The target is a DUF3850 domain-containing protein from Alphaproteobacteria.

Target sequence: MPITASNTTHHLKCWPQFFNEIAAGRKKHDLRRADDRRFRVGDILVLEEYDPQKEVFTGRVLEVEVTYITSADLPCALSKDALHPSFCILSISPIAH

Starting binder sequence: SKEEEVERRQREILRRYERRIREAKSVEELMKVLNEVLEEYYKKFAPPYYPPGGPSARRLVHKVLAELGDESRPDEERLREGKRELLEYLRRN

The two are predicted to dock like this:
Amino acid sequence: MPITASNTTHHLKCWPQFFNEIAAGRKKHDLRRADDRRFRVGDILVLEEYDPQKEVFTGRVLEVEVTYITSADLPCALSKDALHPSFCILSISPIAH
Amino acid sequence: SKEEEVERRQREILRRYERRIREAKSVEELMKVLNEVLEEYYKKFAPPYYPPGGPSARRLVHKVLAELGDESRPDEERLREGKRELLEYLRRN
């Protein structure tokens, strides 16, 4: 880690179906609104499983590291046209404990 | 530090639920109480934080909530153990 950078930890609700796919290693990204907070590579996401139908946290938690960010601000063939400026796609990797 | 202040505030919030934790009569009732705690945490502790790597009230509440939801174990055992974990944490901290 660069000595001048600080990692930020973000507590985020995660719906069970997405939580399960991330836990299994099949879903390696997360789409998030970015206009009210700033994500940076190296940040930690604490994904708190939340059932939207029952409106409850289930108690399951996953910690992942942000490894890359795709947003409208990065030049690429489609991301500027395909991704609303208020959203970003976070590439994520599980944190070993 | 800011992390210590966040942990202290999370602990104080959990402590306000101590009577309701102690008096819960069912797994469902205790799960409801813990979800109220987590909703309060979510409202009051917007990112960003640097949580400590050690024990925290928020981690403990999630842990107990997951254990309460483990239907492979008898309800009475889950309730007793869940209460014990939460109340011991509050006693020591």

All structures and effects of substitutions described here are computed predictions, not measurements.

Problem: The binder's Asn35, in helix 2, packs against target Val56 and Phe57 and hydrogen-bonds to the Phe57 backbone. Is p.Asn35Met a predicted upgrade?

Solution: No, a large downgrade, and the variant cannot be placed reliably on the target. Methionine cannot donate that hydrogen bond and may be too long for the site.

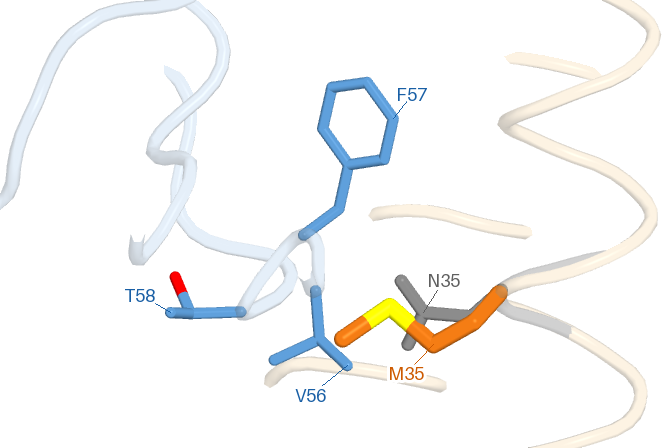
p.Asn35Met, overlaid on the parent's pose near target Val56, Phe57 and Thr58, with the old side chain gray, the new one orange and target residues blue. Dashes in these pictures mark polar contacts in a single prediction; the text goes by what most predictions agree on, which may be fewer bonds.

Problem: Tyr49, in the binder's strand, grazes target Thr8 and Thr9. How would p.Tyr49Trp change modelled engagement?

Solution: It leaves engagement essentially unchanged. The larger ring is just as peripheral. Elsewhere, binder Tyr42 gains packing and a hydrogen bond with target Glu48, while binder Pro47 leaves target His10.

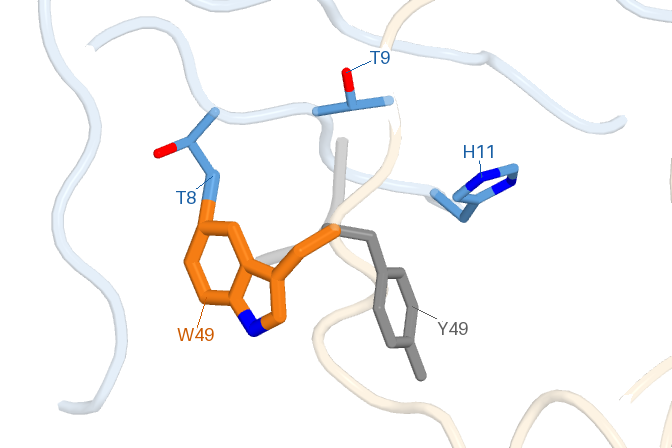
p.Tyr49Trp beside target Thr8, Thr9 and His11.

Problem: Binder Pro48, in the same strand, hardly reaches target Thr8 and Thr9. After p.Pro48Ser, is binding predicted to be more or less avid?

Solution: More avid, and this variant becomes the parent sequence. Ser48 forms a backbone hydrogen bond with target Thr9, and binder Tyr42 packs against and hydrogen-bonds to target Glu48. Serine has the backbone NH that proline lacks, which probably helps the strands pair.

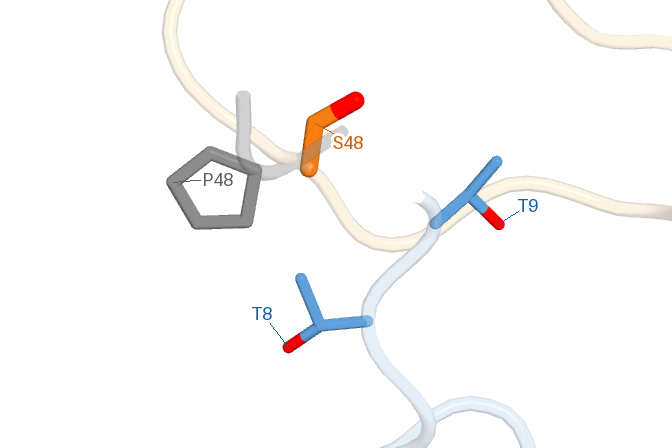
p.Pro48Ser beside target Thr8 and Thr9.

Problem: Binder Pro55, in a loop, brushes target His11, while Leu65, in helix 3, rests on target Phe57, Thr58 and Gly59. Does p.Pro55Asp/p.Leu65Phe show enhanced predicted affinity over the parent sequence?

Solution: No, greatly diminished, with no dependable binding arrangement. This variant alone cannot separate the effects of the new charge and the bulkier ring.

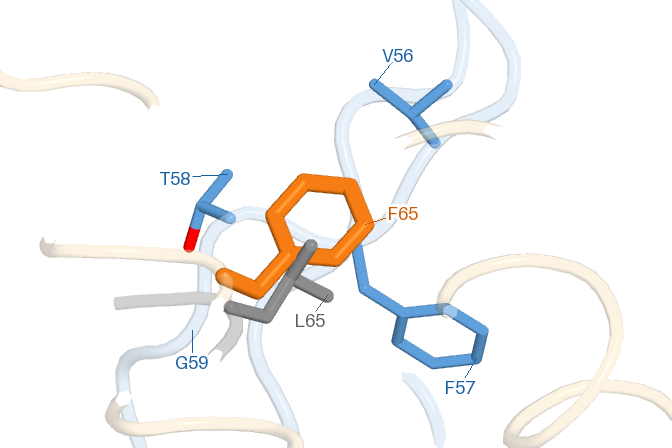
The p.Leu65Phe substitution near target Val56, Phe57, Thr58 and Gly59.

Problem: Binder Asn35 lies against target Val56 and Phe57, bonding to the latter's backbone. Is p.Asn35Pro a predicted upgrade?

Solution: No, a downgrade. Proline keeps only the Val56 contact, and binder Tyr42 lets go of target Glu48. The missing hydrogen bond is a likely cause, and proline may also strain the helix.

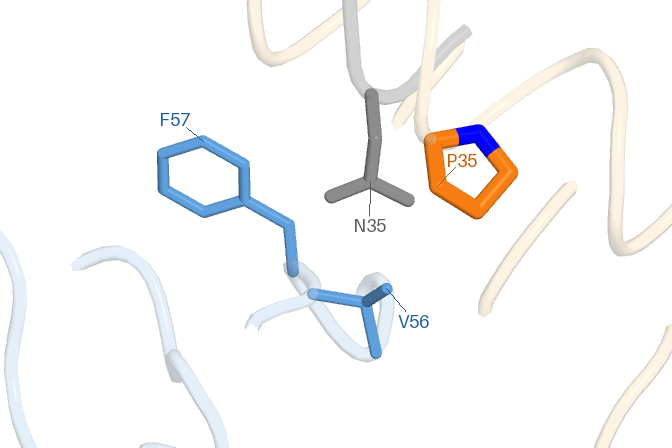
p.Asn35Pro beside target Val56 and Phe57.

Problem: How would p.Asn35Tyr, replacing that same binder amide beside target Val56 and Phe57, change modelled engagement?

Solution: It weakens engagement sharply, leaving the binder's position uncertain. Tyrosine can donate a hydrogen bond, but its hydroxyl probably reaches too far to stand in for the short amide.

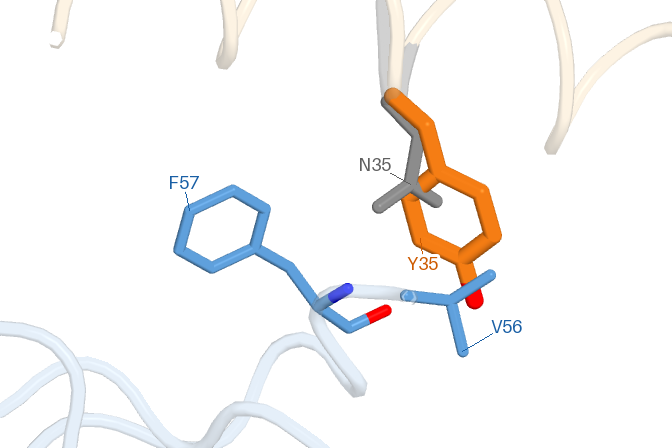
p.Asn35Tyr, overlaid on the parent's pose near target Val56 and Phe57.

Problem: Pro47, in the binder's strand, packs on target His10 and Arg37. His62, in helix 3, hydrogen-bonds to target Glu48 and packs against it, Phe57, Gly59 and Val61. After p.Pro47Ser/p.His62Ile, is predicted binding more or less avid?

Solution: Far less avid. Ser47 keeps only target His10, though binder Ala46 gains a hydrogen bond from its backbone to target Arg37. Ile62 loses the Glu48 hydrogen bond and the Phe57 contact, and binder Leu65 leaves target Gly59. The polar loss is suspect, but either substitution could contribute.

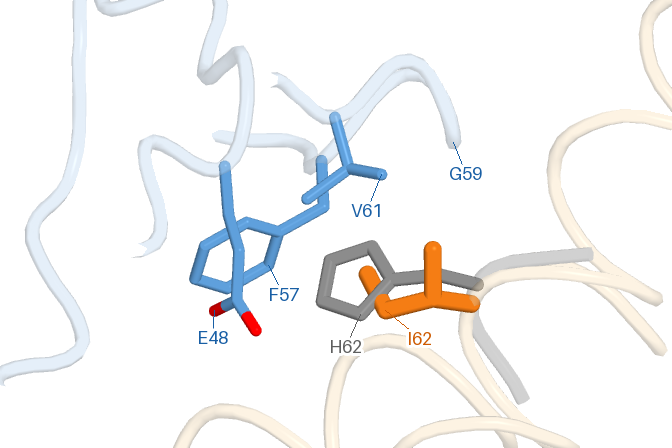
The p.His62Ile substitution among target Glu48, Phe57, Gly59 and Val61.

Problem: Binder Leu38, in helix 2, sits against target Phe57. Does p.Leu38Glu enhance predicted affinity?

Solution: No, it is much diminished. The glutamate still touches Phe57 but brings its negative charge close to target Glu48. Binder Tyr42 loses Glu48, and binder His62 loses Phe57. Repulsion probably unsettles this cluster.

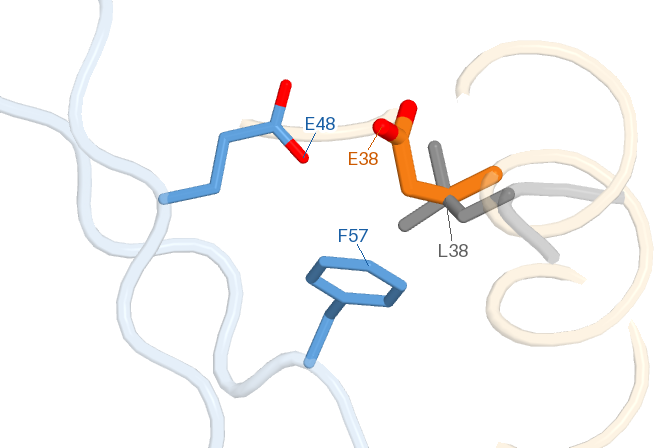
p.Leu38Glu near target Glu48 and Phe57.

Problem: Binder Leu65 covers target Phe57, Thr58 and Gly59. Is p.Leu65Phe alone a predicted upgrade?

Solution: No, a severe downgrade, with no trustworthy placement. This substitution is enough to account for the earlier result with p.Pro55Asp. A rigid ring may fit this stretch of target less well than leucine does.

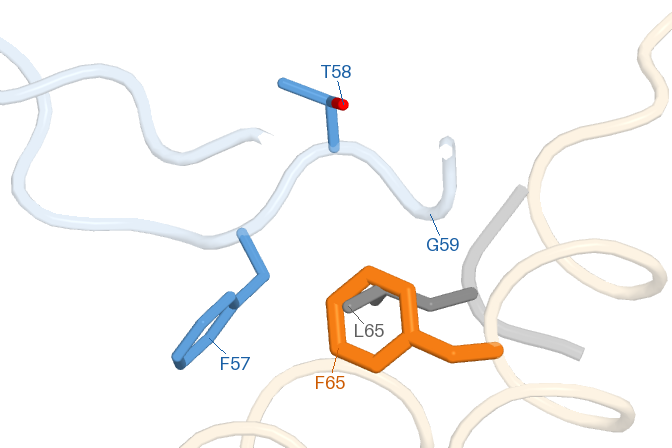
p.Leu65Phe beside target Phe57, Thr58 and Gly59.

Problem: Binder His62 bonds to target Glu48 and also touches Phe57, Gly59 and Val61. How would p.His62Thr change modelled engagement?

Solution: It weakens engagement greatly. Threonine packs only on Glu48 and Val61, without the hydrogen bond. Binder Leu65 and Ala66 also lose target Thr58 and Gly59, respectively. Although polar, threonine seems too short to replace the ring.

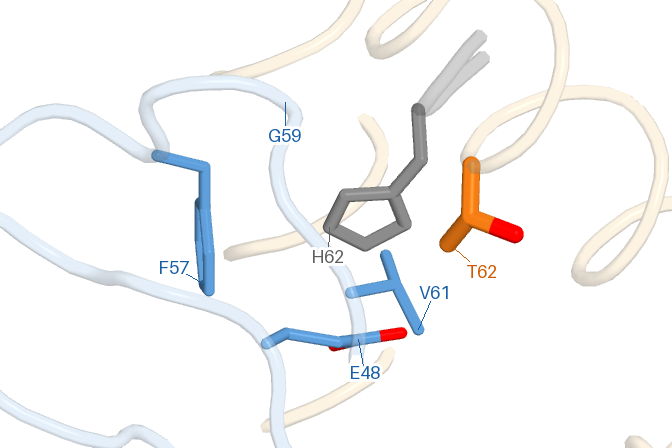
p.His62Thr among target Glu48, Phe57, Gly59 and Val61.

Problem: Binder Asn35 and Leu65 both touch target Phe57, from different helices. After p.Asn35Phe/p.Leu65Arg, is predicted binding more or less avid?

Solution: Much less avid, and no convincing complex emerges. One substitution removes a hydrogen-bonding amide, and the other puts a long, charged side chain at a packing site. Their shares of the loss are unknown.

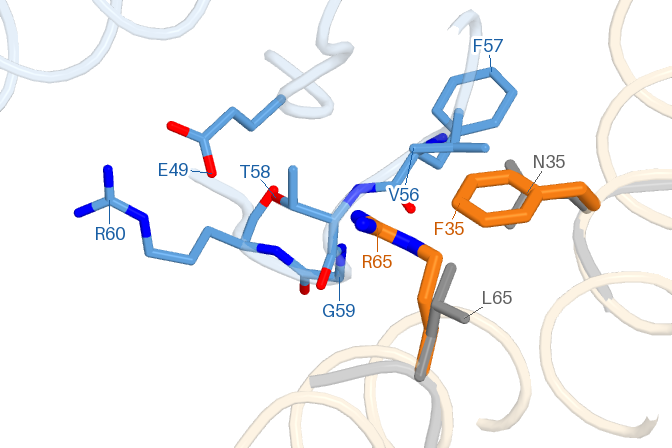
p.Asn35Phe/p.Leu65Arg, overlaid on the parent's pose near target Glu49 and Val56 through Arg60.

Problem: Pro52, in a binder loop, skims target Glu63 and His97. Does p.Pro52Asp enhance predicted affinity?

Solution: No, it is comparable. Aspartate makes only glancing contact with Glu63, perhaps too little for their like charges to matter.

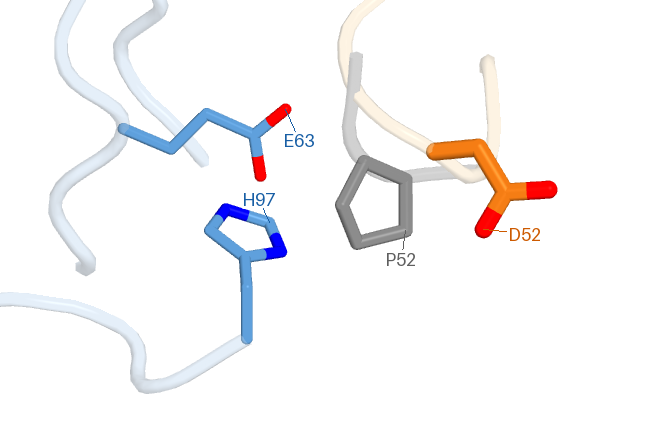
p.Pro52Asp near target Glu63 and His97.

Problem: Binder Pro47 leans on target His10 and Arg37. Is p.Pro47Val a predicted upgrade?

Solution: Yes, an upgrade, and it joins Ser48 in the parent sequence. Valine only brushes target Thr8, Thr9, His10 and Arg37, but binder Ala46 gains a backbone hydrogen bond with target His11. Valine favors strands, and better pairing plausibly outweighs binder Tyr42 losing target Glu48 and binder His62 losing target Phe57.

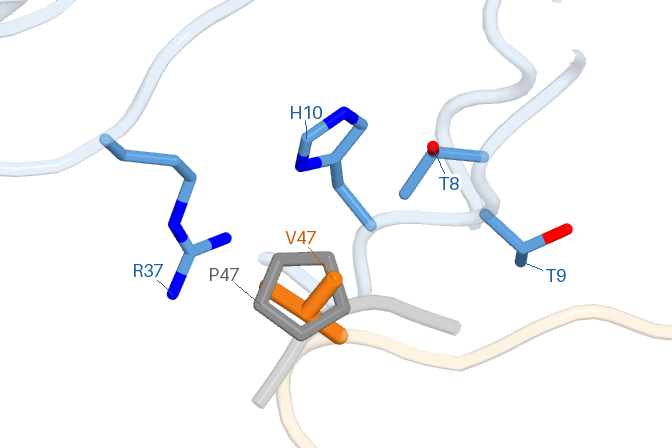
p.Pro47Val near target Thr8, Thr9, His10 and Arg37.

Problem: Binder Tyr49 now lightly touches target Asn7 and Thr9. How would p.Tyr49Phe change modelled engagement?

Solution: It leaves engagement about the same. Phenylalanine grazes target Asn7 and Thr8, so the hydroxyl appears dispensable.

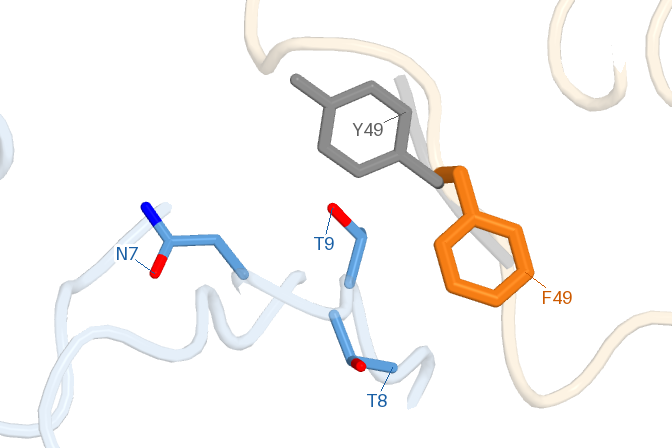
p.Tyr49Phe near target Asn7, Thr8 and Thr9.

Problem: Binder Tyr49 sits at the fringe by target Asn7 and Thr9, while Arg59, in helix 3, forms a salt bridge with target Glu63. After p.Tyr49Pro/p.Arg59Met, is predicted binding more or less avid?

Solution: More avid, and both substitutions enter the parent sequence. Pro49 stays marginal, while Met59 trades the salt bridge for packing on target Val46 and Val61. Covering these nonpolar residues could explain the gain, but neither substitution is tested alone.

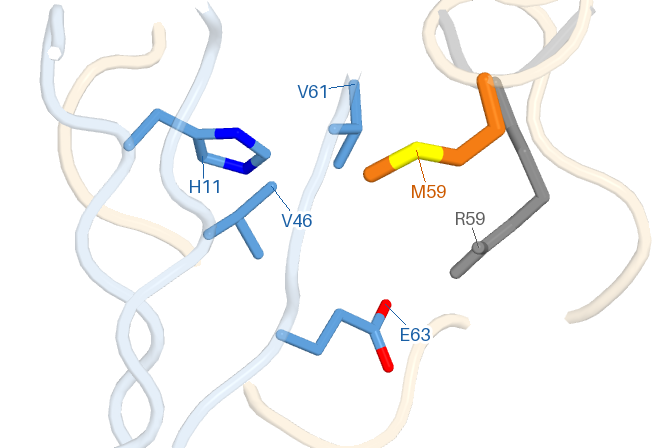
The p.Arg59Met substitution near target His11, Val46, Val61 and Glu63.

Problem: In this parent, binder His62 bonds to target Glu48 and contacts Phe57, Gly59 and Val61. Does p.His62Ile alone enhance predicted affinity?

Solution: No, it is greatly diminished. Isoleucine packs on Glu48, Gly59 and Val61 but, like threonine, loses the hydrogen bond and Phe57. The site seems to need histidine's combination of reach and polarity.

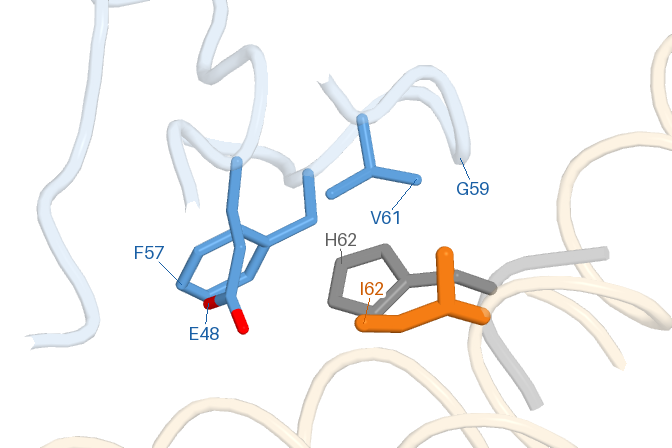
p.His62Ile among target Glu48, Phe57, Gly59 and Val61.

Problem: Phe45, in a binder loop, just reaches target His11, and binder Leu65 packs on target Phe57, Thr58 and Gly59. Is p.Phe45Asp/p.Leu65Phe a predicted upgrade?

Solution: No, a major downgrade. Both new residues keep the old contacts. Binder Pro52 gains target Thr9, while binder Asn35 stops packing on target Phe57. These shifts do not readily explain so large a drop. It fits the earlier Phe65 results, though Asp45 may contribute.

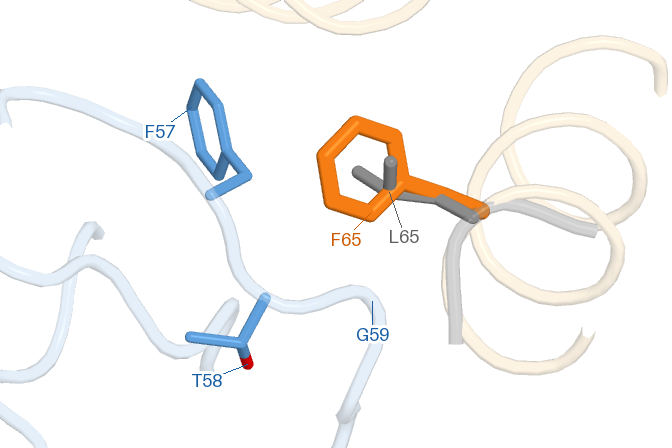
The p.Leu65Phe substitution beside target Phe57, Thr58 and Gly59.

Problem: Ala46, in a binder loop, makes a backbone hydrogen bond with target His11. How would p.Ala46Thr change modelled engagement?

Solution: It leaves engagement much as it was. The bond persists, as suits an interaction that does not use the side chain.

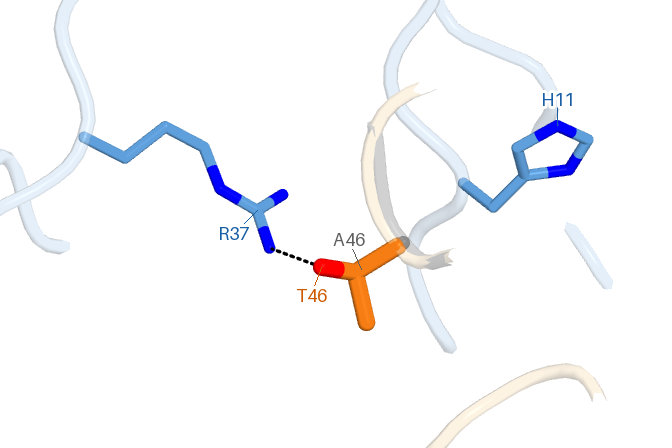
p.Ala46Thr near target His11 and Arg37.

Problem: Binder Arg58, in helix 3, packs on target His11 and forms a salt bridge with target Glu48. After p.Arg58Gln, is predicted binding more or less avid?

Solution: Apparently neither. Glutamine keeps the His11 packing and hydrogen-bonds to Glu48, while binder Tyr42 gains packing on target His11 and a hydrogen bond to the target's Lys13 backbone. A neutral donor seems sufficient here.

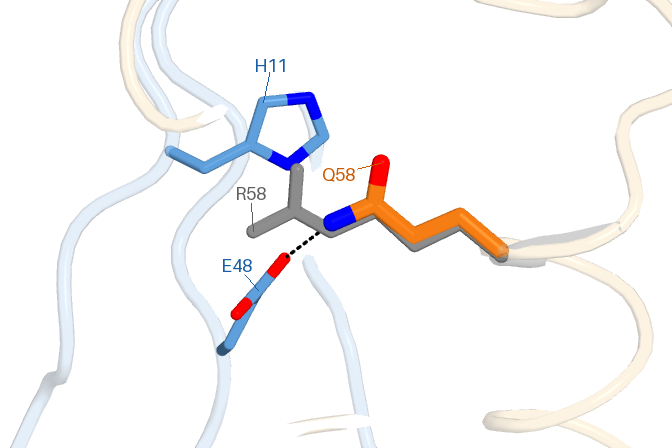
p.Arg58Gln beside target His11 and Glu48.

The best design overall carries p.Pro47Val/p.Pro48Ser/p.Tyr49Pro/p.Arg59Met. It is predicted to bind far better than the starting design, with a confidently modelled interface.

Final binder sequence: SKEEEVERRQREILRRYERRIREAKSVEELMKVLNEVLEEYYKKFAVSPYPPGGPSARMLVHKVLAELGDESRPDEERLREGKRELLEYLRRN

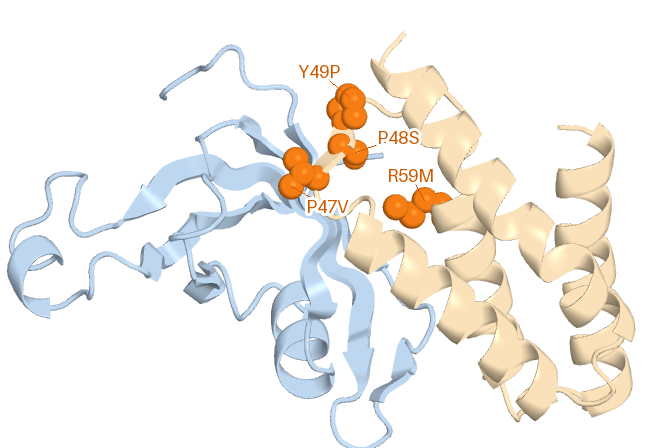
The final complex, with the target pale blue, the binder pale orange and side chains that differ from the start as orange spheres.

The predictions favor a binder that surrounds target Phe57 and supplies hydrogen bonds to target Glu48. On the binder, that means a short amide at 35, leucine at 38 and 65, histidine at 62, and a donor such as arginine or glutamine at 58. Binder Glu39 and Tyr42 also touch Phe57 and engage target Lys13, Ala66 lies on target Gly59, and Tyr50 rests on target Ile44, though these positions are untested.

They also favor backbone pairing with target Thr9 and His11, helped by valine at binder position 47 and serine at 48 in place of prolines. Methionine at 59 suits target Val46 and Val61, at least alongside Pro49. Binder positions 46, 49 and 52 tolerate the changes tried. The changes to avoid are bulky residues or proline at 35, an acid at 38, phenylalanine at 65, and replacements at 62 that give up the hydrogen bond to target Glu48.